How does a small helical protein hold on to a surface that is oily in the middle and charged around the rim? The site offers a strip of leucine, valine and phenylalanine side chains that calls for nonpolar cover. Lysine and arginine sit along one edge, with aspartate and glutamate along others. A binder has to bury the oily strip while setting opposite charges against the rim and satisfying the polar groups in between.

The target is the FliG C-terminal domain-containing protein from Planctomycetota, possibly one domain of a longer chain. FliG proteins belong to the switch that drives and reverses the bacterial flagellar motor. Structures and binding outcomes here are all computed, plausible estimates from a prediction model and not measurements.

Target sequence: MKCSACPETSDGFAVIPGIGDLGEIRFYCDRDARTQKVKLRYWDGRDLEIGGWRENPDLGKSFYNVVFSFEDLARMRTADLQALLQWVDDKELALSLLGSDSRLLQRVYRAVPPDRARRIRDLQDDPHLPSEVPGGTPQGAREAIVDMVRKL

Starting binder, 80 residues: SRQRQNNLKFLNKLKDPANWKQFSADELAIAFKALIFKSRDKEVIDKLAALAGSFAELQPIYDRVRADALKDPELRRIMQ

A model of the two together, with the target as the first chain:
């Protein structure tokens, strides 16, 4: 994902408390996180103290995997969600949304053009949808989309 | 589920105080909220409660999140 404050690719994410029940997730590059004095959890785990974390190098990733899951797309800024969703194929997005709660569904439908939202809803109602996505399960599609957040 | 595995892995890591000391109280509160409200999973919540009861520094954070969780009828049933 892009940094919230500049055009650079983000180096990690921060959870901003006080916005909704679970906070808001924002993305920053290292420089802007320091400038804005935001505690950044880095994608590569560099926020870990070397001495305290050497025996547990996955701690930052483990924390990320708890605090950021597919349902947290509903907690992203609209601009970040729109930017992410332009990279996701309609069938993969529709598959990922099967069994999702209504809050997430509404956020996604509002973050795409109305004609795309209609296509996504139609695809969600198609009983053949899983066979049309390679490796097609809802969980697999959700994991692929969450992985895009780290890469984009 | 993969998310259950992720949640249990994190809780196992937090059994070591050196690990939860790396997080701020706000970060731990957000993780505890996720482990309760997002998971709605009795095994995960029971293990979180046991972890919080093992450390005086974690108990107040857990208690605050628990108080909010008990306002939700489903979570009240799971946590009682």
């Amino acid at each position: 994902m892009k940094c919230s404050a500049c055009p650079e690719t983000s180096d990690g994410f921060a959870v901003i408390p006080g916005i909704g029940d679970l906070g808001e997730i924002r993305f920053y590059c290292d420089r802007d996180a320091r400038t804005q004095k935001v505690k950044l959890r880095y994608w590569d785990g560099r926020d870990l103290e070397i001495g305290g974390w050497r025996e547990n190098p996955d701690l930052g990733k483990s924390f990320y995997n708890v605090v950021f899951s597919f349902e947290d797309l509903a907690r992203m800024r609209t601009a970040d969600l729109q930017a992410l969703l332009q990279w996701v194929d309609d069938k993969e997005l529709a598959l990922s949304l099967l069994g999702s709660d209504s809050r997430l569904l509404q956020r996604v439908y509002r973050a795409v053009p109305p004609d795309r939202a209609r296509r996504i809803r139609d695809l969600q109602d198609d009983p053949h949808l899983p066979s049309e996505v390679p490796g097609g399960t809802p969980q697999g599609a959700r994991e692929a989309i969450v992985d895009m957040v780290r890469k984009l | 589920s993969r998310q259950r595995q992720n949640n249990l892995k994190f809780l196992n890591k937090l059994k070591d105080p050196a690990n939860w000391k790396q997080f701020s109280a706000d970060e731990l509160a957000i993780a505890f909220k996720a482990l309760i409200f997002k998971s709605r999973d009795k095994e995960v919540i029971d293990k979180l409660a046991a972890l919080a009861g093992s450390f005086a520094e974690l108990q107040p954070i857990y208690d605050r999140v628990r108080a909010d969780a008990l306002k939700d009828p489903e979570l009240r049933r799971i946590m009682q």

In the starting model, three binder helices meet the target. Helix 1 lays F10 over target S62, F63 and V66, with K9 and K13 nearby. F23 sits in the loop after helix 2, by target R41, W53, L59 and F63. Helix 3 brings E27 to R41, I30 to V15 and V67, L35 to V66, and K38 to a polar patch around S69 and D72. This design is the first baseline, and each candidate is compared with the baseline of its moment.

Could you possibly give me your verdict on K9R, in helix 1: a help, a hindrance, or neither for binding the target?

Result: Neither, by prediction, so the baseline stays. K9 forms a salt bridge with target D58, and R9 forms the same one. Both side chains are positive, which probably explains the tie.

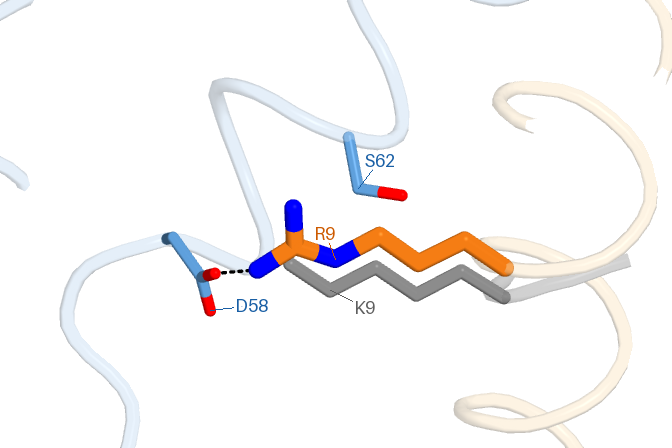
Close-up of K9R with target D58 and S62; the old side chain is gray, the new one orange and the target's residues blue. In every panel, a dashed line is a polar contact in that particular model; some don't hold up in repeat predictions, and the text doesn't count them.

What consequence does F23M+K33L+L35A, one replacement in the loop and two in helix 3, have for the binding of the binder to the target?

Result: Binding is predicted to become far weaker, and the baseline stays. In the baseline, F23 covers R41, W53, L59 and F63, L35 rests on V66, and K33 only grazes D21 and L22. The candidate has no reliable modelled placement, so its new contacts can't be read. Losing the aromatic ring and trimming L35 may both hurt, but the trio can't be separated.

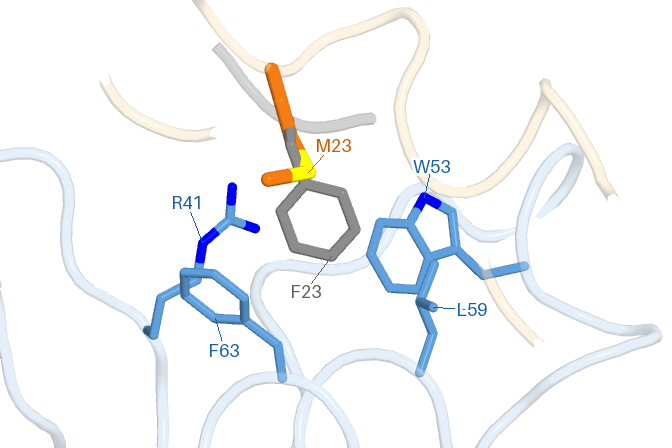
Close-up of F23M, laid onto the earlier design's pose, with target R41, W53, L59 and F63.

hey, F23Y, in the loop after helix 2: good idea or bad idea for binding?

Result: Neither, really; predicted binding holds steady and the baseline stays. F23 touches R41, W53, L59 and F63. Y23 keeps F63 and adds a hydrogen bond to the backbone of L59, while the other side-chain contacts go. The retained ring and the new hydrogen bond plausibly make up for that loss.

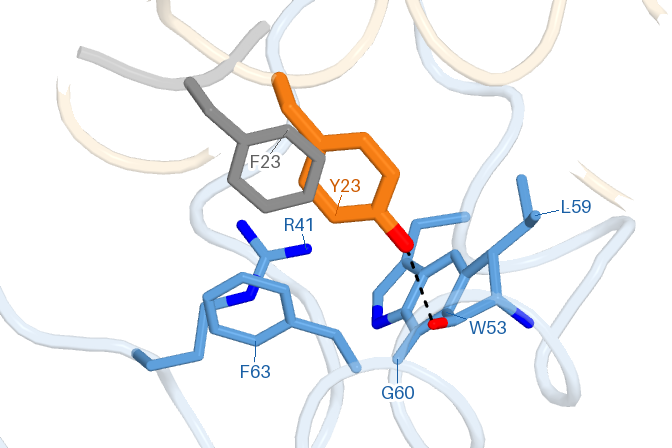
Close-up of F23Y with target R41, W53, L59, G60 and F63.

Characterise the effect of L35F, in helix 3, on binding to the target.

Result: Strongly unfavourable in the prediction; the baseline stays. L35 lies against target V66. With F35 the model finds no dependable placement, so there are no new contacts to compare. Phenylalanine is just as oily but bulkier, so a lack of room beside V66 is a reasonable guess.

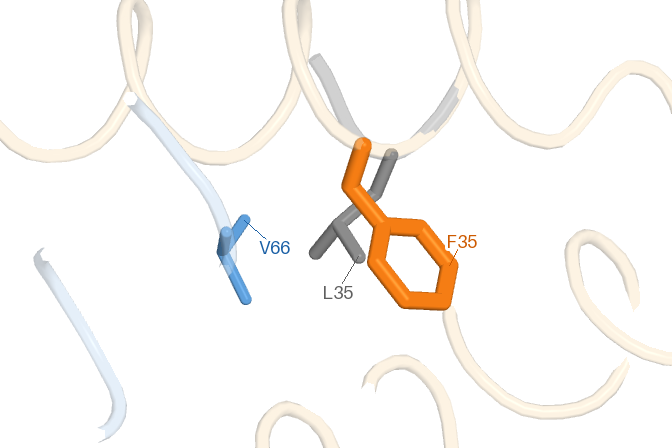
Close-up of L35F, laid onto the earlier design's pose, with target V66.

Could you possibly give me your verdict on K13M+E27D+I30Q, one replacement in helix 1 and two in helix 3: a help, a hindrance, or neither?

Result: A large help, by prediction, and this candidate becomes the new baseline. K13 hydrogen-bonds to N56 and touches N56, D58, L59 and S62; M13 keeps only D58 and L59. E27 has a salt bridge with R41, while D27 reaches both K39 and R41 and still touches F63. I30 covers V15 and V67; Q30 keeps V67 and hydrogen-bonds to R41. The added polar pairing with K39 and R41 may drive the gain, though the three replacements are never tested apart.

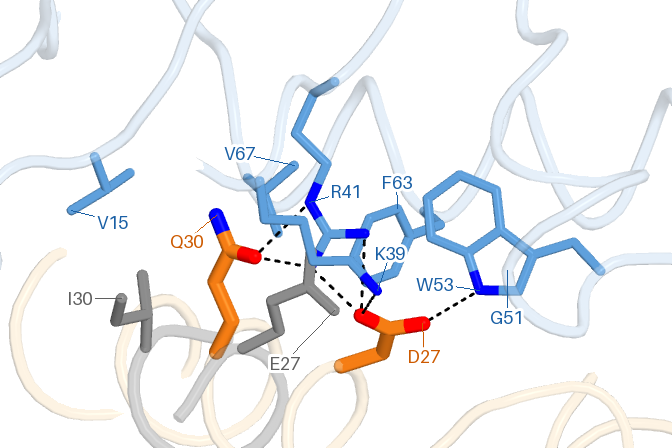
Close-up of E27D and I30Q with target V15, K39, R41, G51, W53, F63 and V67.

What consequence does N7Y, in helix 1, have for the binding of the binder to the target?

Result: Binding is predicted to become stronger, and Y7 joins the baseline. N7 makes only slight contact with V66. Y7 lies fully against V66 and hydrogen-bonds to E71, while neighbouring Q3 now also touches S69. Tyrosine suits a spot where an oily residue sits beside an acidic one, since it has both a ring and a hydroxyl.

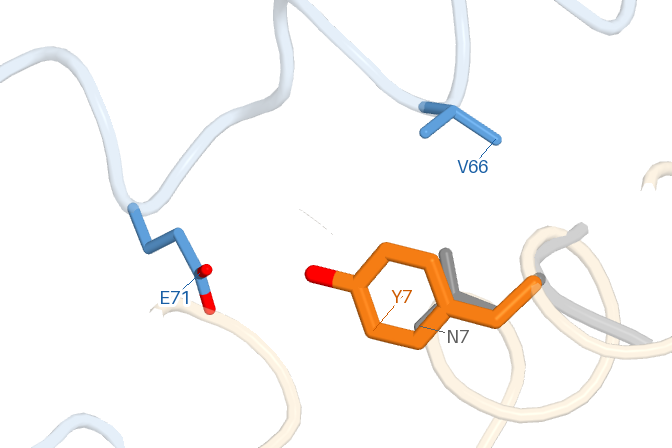
Close-up of N7Y with target V66 and E71.

hey, K38R, near the end of helix 3: good idea or bad idea for binding?

Result: Bad idea; predicted binding drops a long way, and the baseline stays. K38 has a salt bridge with D72, hydrogen bonds to S69 and the backbone of V66, and contacts with L22 and E71. R38 keeps the salt bridge and L22 but loses the rest, and the Y7 bond to E71 goes too. Positive charge alone seems not to be enough here; the lysine's hydrogen bonds probably matter as well.

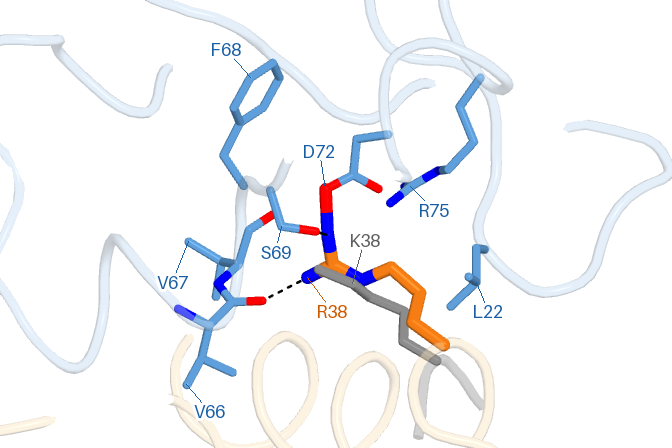
Close-up of K38R with target L22, V66, V67, F68, S69, D72 and R75.

Characterise the effect of Q3L+A31Y+K38D, one replacement in helix 1 and two in helix 3, on binding to the target.

Result: Strongly unfavourable in the prediction; the baseline stays. Q3 hydrogen-bonds to the backbone of N65, A31 fits against F63, and K38 pairs with D72. The candidate has no trustworthy modelled placement. An aspartate facing E71 and D72 should repel them, a likely part of the loss, but the other two replacements may contribute.

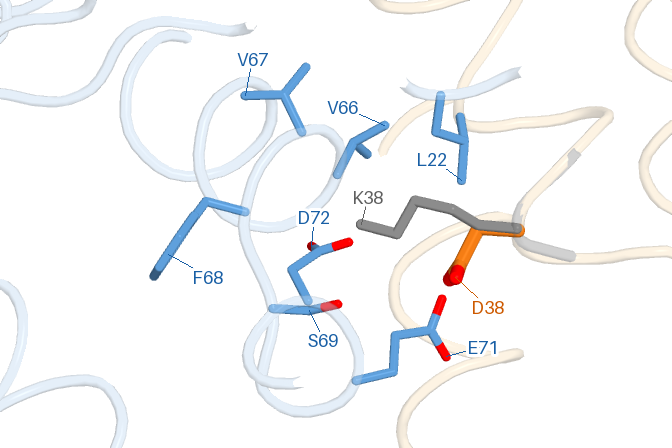
Close-up of K38D, laid onto the earlier design's pose, with target L22, V66, V67, F68, S69, E71 and D72.

Could you possibly give me your verdict on F10A, in the middle of helix 1: a help, a hindrance, or neither?

Result: A large hindrance, by prediction; the baseline stays. F10 covers S62, F63 and V66, and A10 scarcely reaches any of them. The Y7 bond to E71 and the Q3 contact with S69 disappear as well. Alanine is probably too small to fill the space over this oily patch.

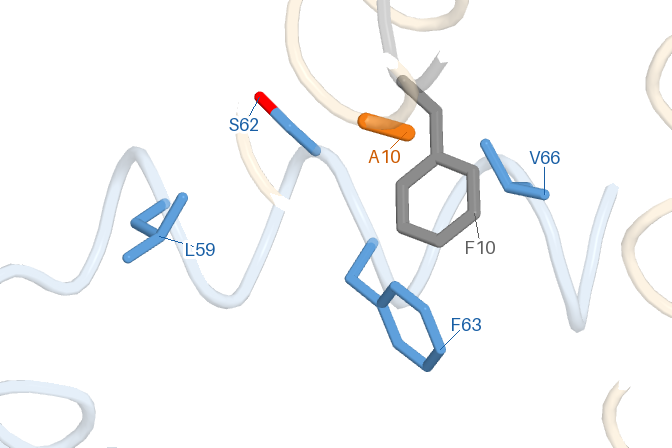
Close-up of F10A with target L59, S62, F63 and V66.

What consequence does R2L+K33G+K38W, one replacement in helix 1 and two in helix 3, have for the binding of the binder to the target?

Result: Binding is predicted to become far weaker, and the baseline stays. L2 still touches Q139 and E143 but loses the salt bridge R2 has with E143. G33 gives up a hydrogen bond to the backbone of D21 and a contact with L22. W38 touches L22 and R75 but has none of K38's hydrogen bonds or its salt bridge with D72. An uncharged tryptophan can't replace that pairing, though the shares of the three are unknown.

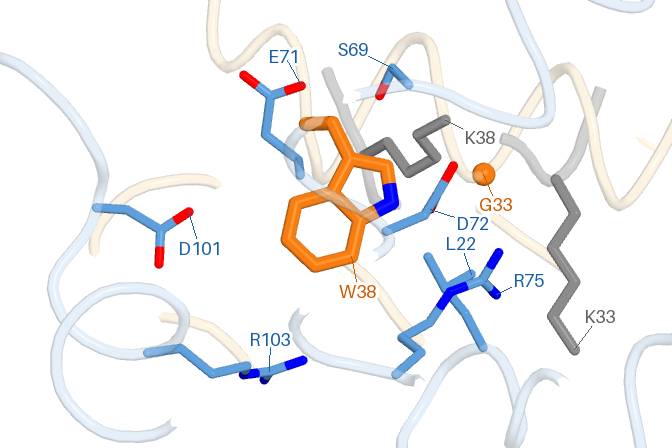
Close-up of K38W and K33G with target L22, S69, E71, D72, R75, D101 and R103.

hey, R2N, at the start of helix 1: good idea or bad idea for binding?

Result: Neither, really; predicted binding holds steady and the baseline stays. R2 touches Q139 and has a salt bridge with E143. N2 keeps Q139 and loses the salt bridge. That charge pair seems to add little on its own, perhaps because it lies at the edge of the interface.

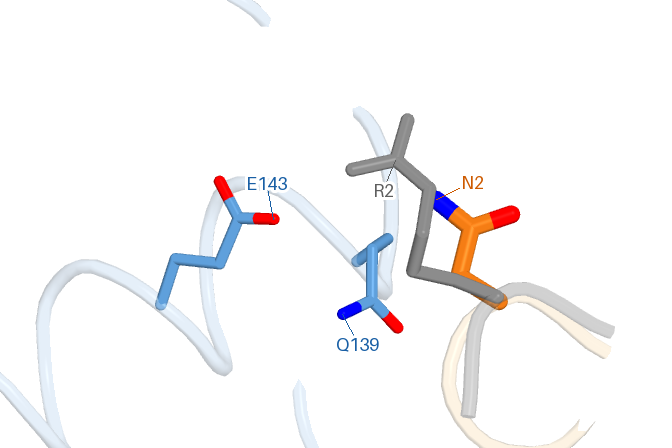
Close-up of R2N with target Q139 and E143.

Characterise the effect of R2G+Q30Y+F37D, one replacement in helix 1 and two in helix 3, on binding to the target.

Result: Unfavourable in the prediction; the baseline stays. G2 has only a trace of contact with Q139. Y30 touches V15, R41 and V67 but lacks Q30's hydrogen bond to R41. F37 rests on D21 and L22, whereas D37 touches only L22, and K33 loses its bond to the backbone of D21. Putting an acid near D21 is a plausible cost, but the three come as a set.

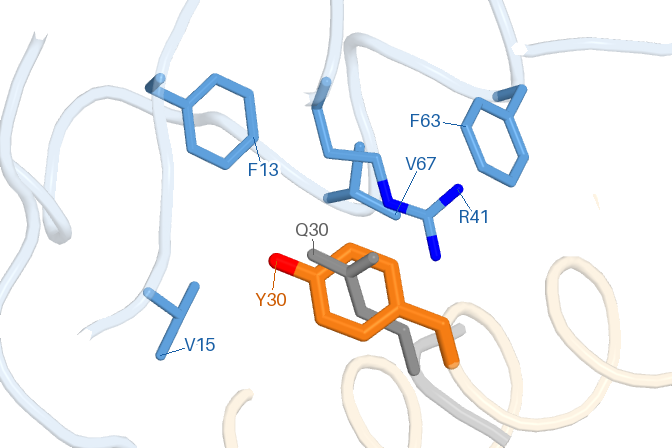
Close-up of Q30Y with target F13, V15, R41, F63 and V67.

Could you possibly give me your verdict on F10I, in the middle of helix 1: a help, a hindrance, or neither?

Result: A hindrance, by prediction; the baseline stays. The binder settles in a different pose, where I10 touches L48, W53, F63 and V66 in place of F10's S62, F63 and V66. Isoleucine is oily but has no ring, so it may not fill the original spot as well.

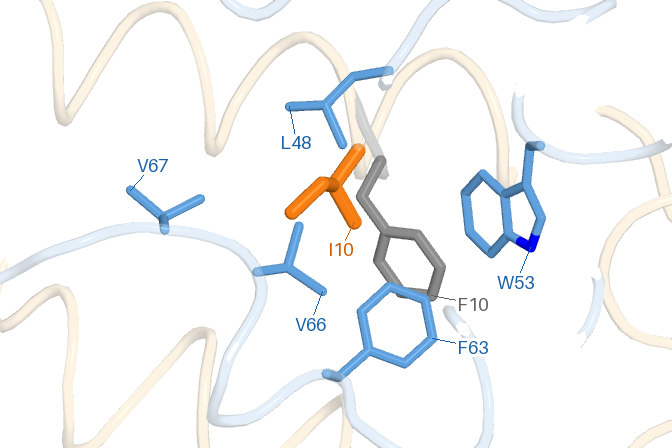
Close-up of F10I, the old binder laid onto the new pose, with target L48, W53, F63, V66 and V67.

What consequence does Y7N+K21H+F37Y, one replacement in each of the three helices, have for the binding of the binder to the target?

Result: Binding is predicted to become weaker, and the baseline stays. N7 loses the bond to E71 and most of the contact with V66. H21 gains only a faint touch on E49, where K21 has no steady contact, and Y37 keeps both D21 and L22. The contacts point to the lost tyrosine at position 7, without proving it.

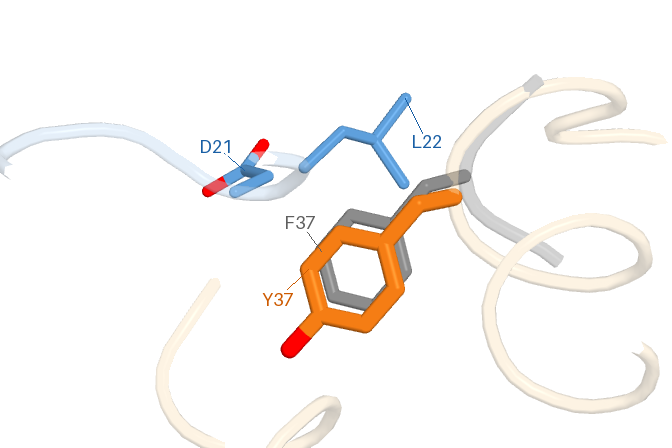
Close-up of F37Y with target D21 and L22.

hey, N6Q+Y7R+K33R, two replacements in helix 1 and one in helix 3: good idea or bad idea for binding?

Result: Bad idea; predicted binding drops, and the baseline stays. Q6 still touches N65. R7 forms a salt bridge with E71 but gives up V66, and R33 keeps its bond to the backbone of D21 but gives up L22. Q3 also loses its contacts with N65 and S69. The lost oily contact at V66 may outweigh the charge gained at E71, though the set can't be split.

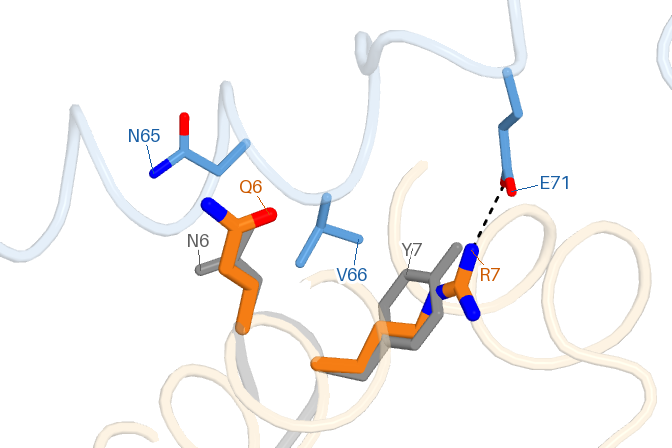
Close-up of N6Q and Y7R with target N65, V66 and E71.

Characterise the effect of F10A+D26A+D27S, one replacement in helix 1 and two in helix 3, on binding to the target.

Result: Strongly unfavourable in the prediction; the baseline stays. No dependable placement emerges, so the new contacts are unknown. In the baseline, F10 covers S62, F63 and V66, D27 pairs with K39 and R41, and D26 sits loosely near R41. F10A alone is already predicted to be very costly, so the effect of removing the acids can't be read from this candidate.

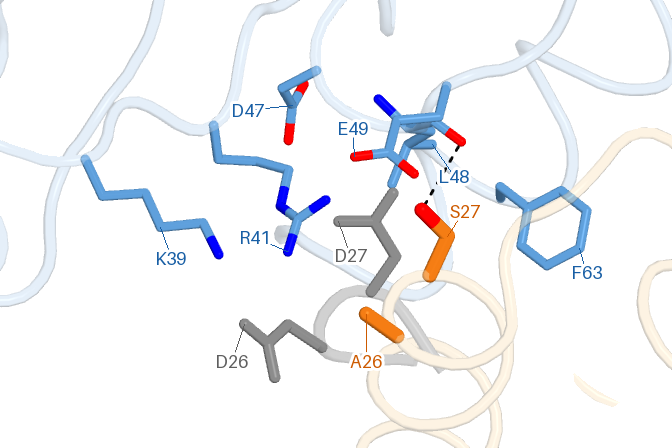
Close-up of D27S and D26A with target K39, R41, D47, L48, E49 and F63.

Could you possibly give me your verdict on Y7L+D27E+F37I, one replacement in helix 1 and two in helix 3: a help, a hindrance, or neither?

Result: A large hindrance, by prediction; the baseline stays. L7 keeps V66 but not the bond to E71. E27 loses the salt bridges with K39 and R41 and ends up near D47, another acid, while I37 still touches D21 and L22. Q3 and L35 also lose contacts. The misplaced charge at position 27 is a likely contributor, but not an isolated one.

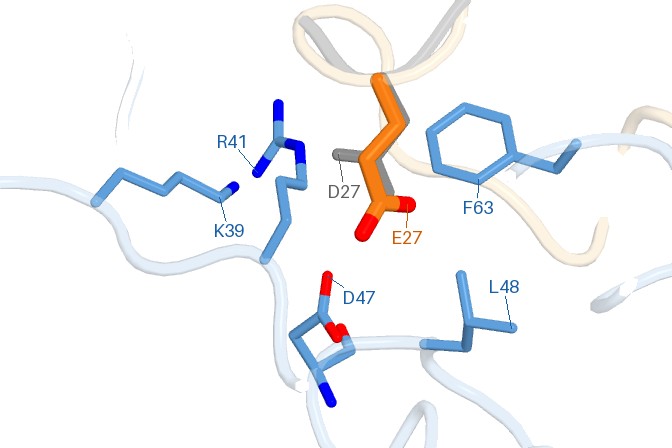
Close-up of D27E with target K39, R41, D47, L48 and F63.

Which design stands at the end? The best is the baseline carrying K13M, E27D, I30Q and N7Y, predicted to bind far more strongly than the starting design.

Final binder: SRQRQNYLKFLNMLKDPANWKQFSADDLAQAFKALIFKSRDKEVIDKLAALAGSFAELQPIYDRVRADALKDPELRRIMQ

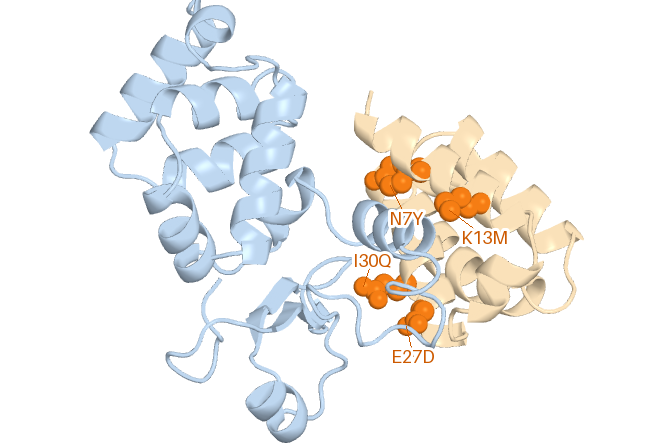
The whole final complex, target pale blue and binder pale orange, with the side chains that differ from the start as orange spheres.

So what does this target want from a binder? The predictions favor an oily core with well-matched polar contacts around it. At position 10 they favor phenylalanine over target F63 and V66; alanine and isoleucine each do worse alone. Position 35 favors leucine against V66, since phenylalanine alone is very costly. Position 23 accepts phenylalanine or tyrosine, so an aromatic ring looks suitable there.

Position 38 favors lysine, which combines a salt bridge to D72 with hydrogen bonds to S69 and the backbone of V66. Even arginine falls far short. Position 7 favors tyrosine, which serves both V66 and E71; asparagine is weaker in the direct comparison, and arginine and leucine appear only in losing sets.

Some preferences are less certain. Aspartate at 27, facing K39 and R41, and glutamine at 30, near R41 and V67, arrive together with methionine at 13, so their separate worth is unknown. K33 and F37, around D21 and L22, are changed only in company, and keeping them is the cautious choice. The rim is more forgiving: arginine matches lysine at position 9, and asparagine matches arginine at position 2.

What the predictions advise against is shrinking the ring at position 10, adding bulk at position 35, or giving up the lysine at position 38. Placing acids beside D21, E71 or D72 also looks unwise, though that rests on candidates with several replacements and on general charge chemistry.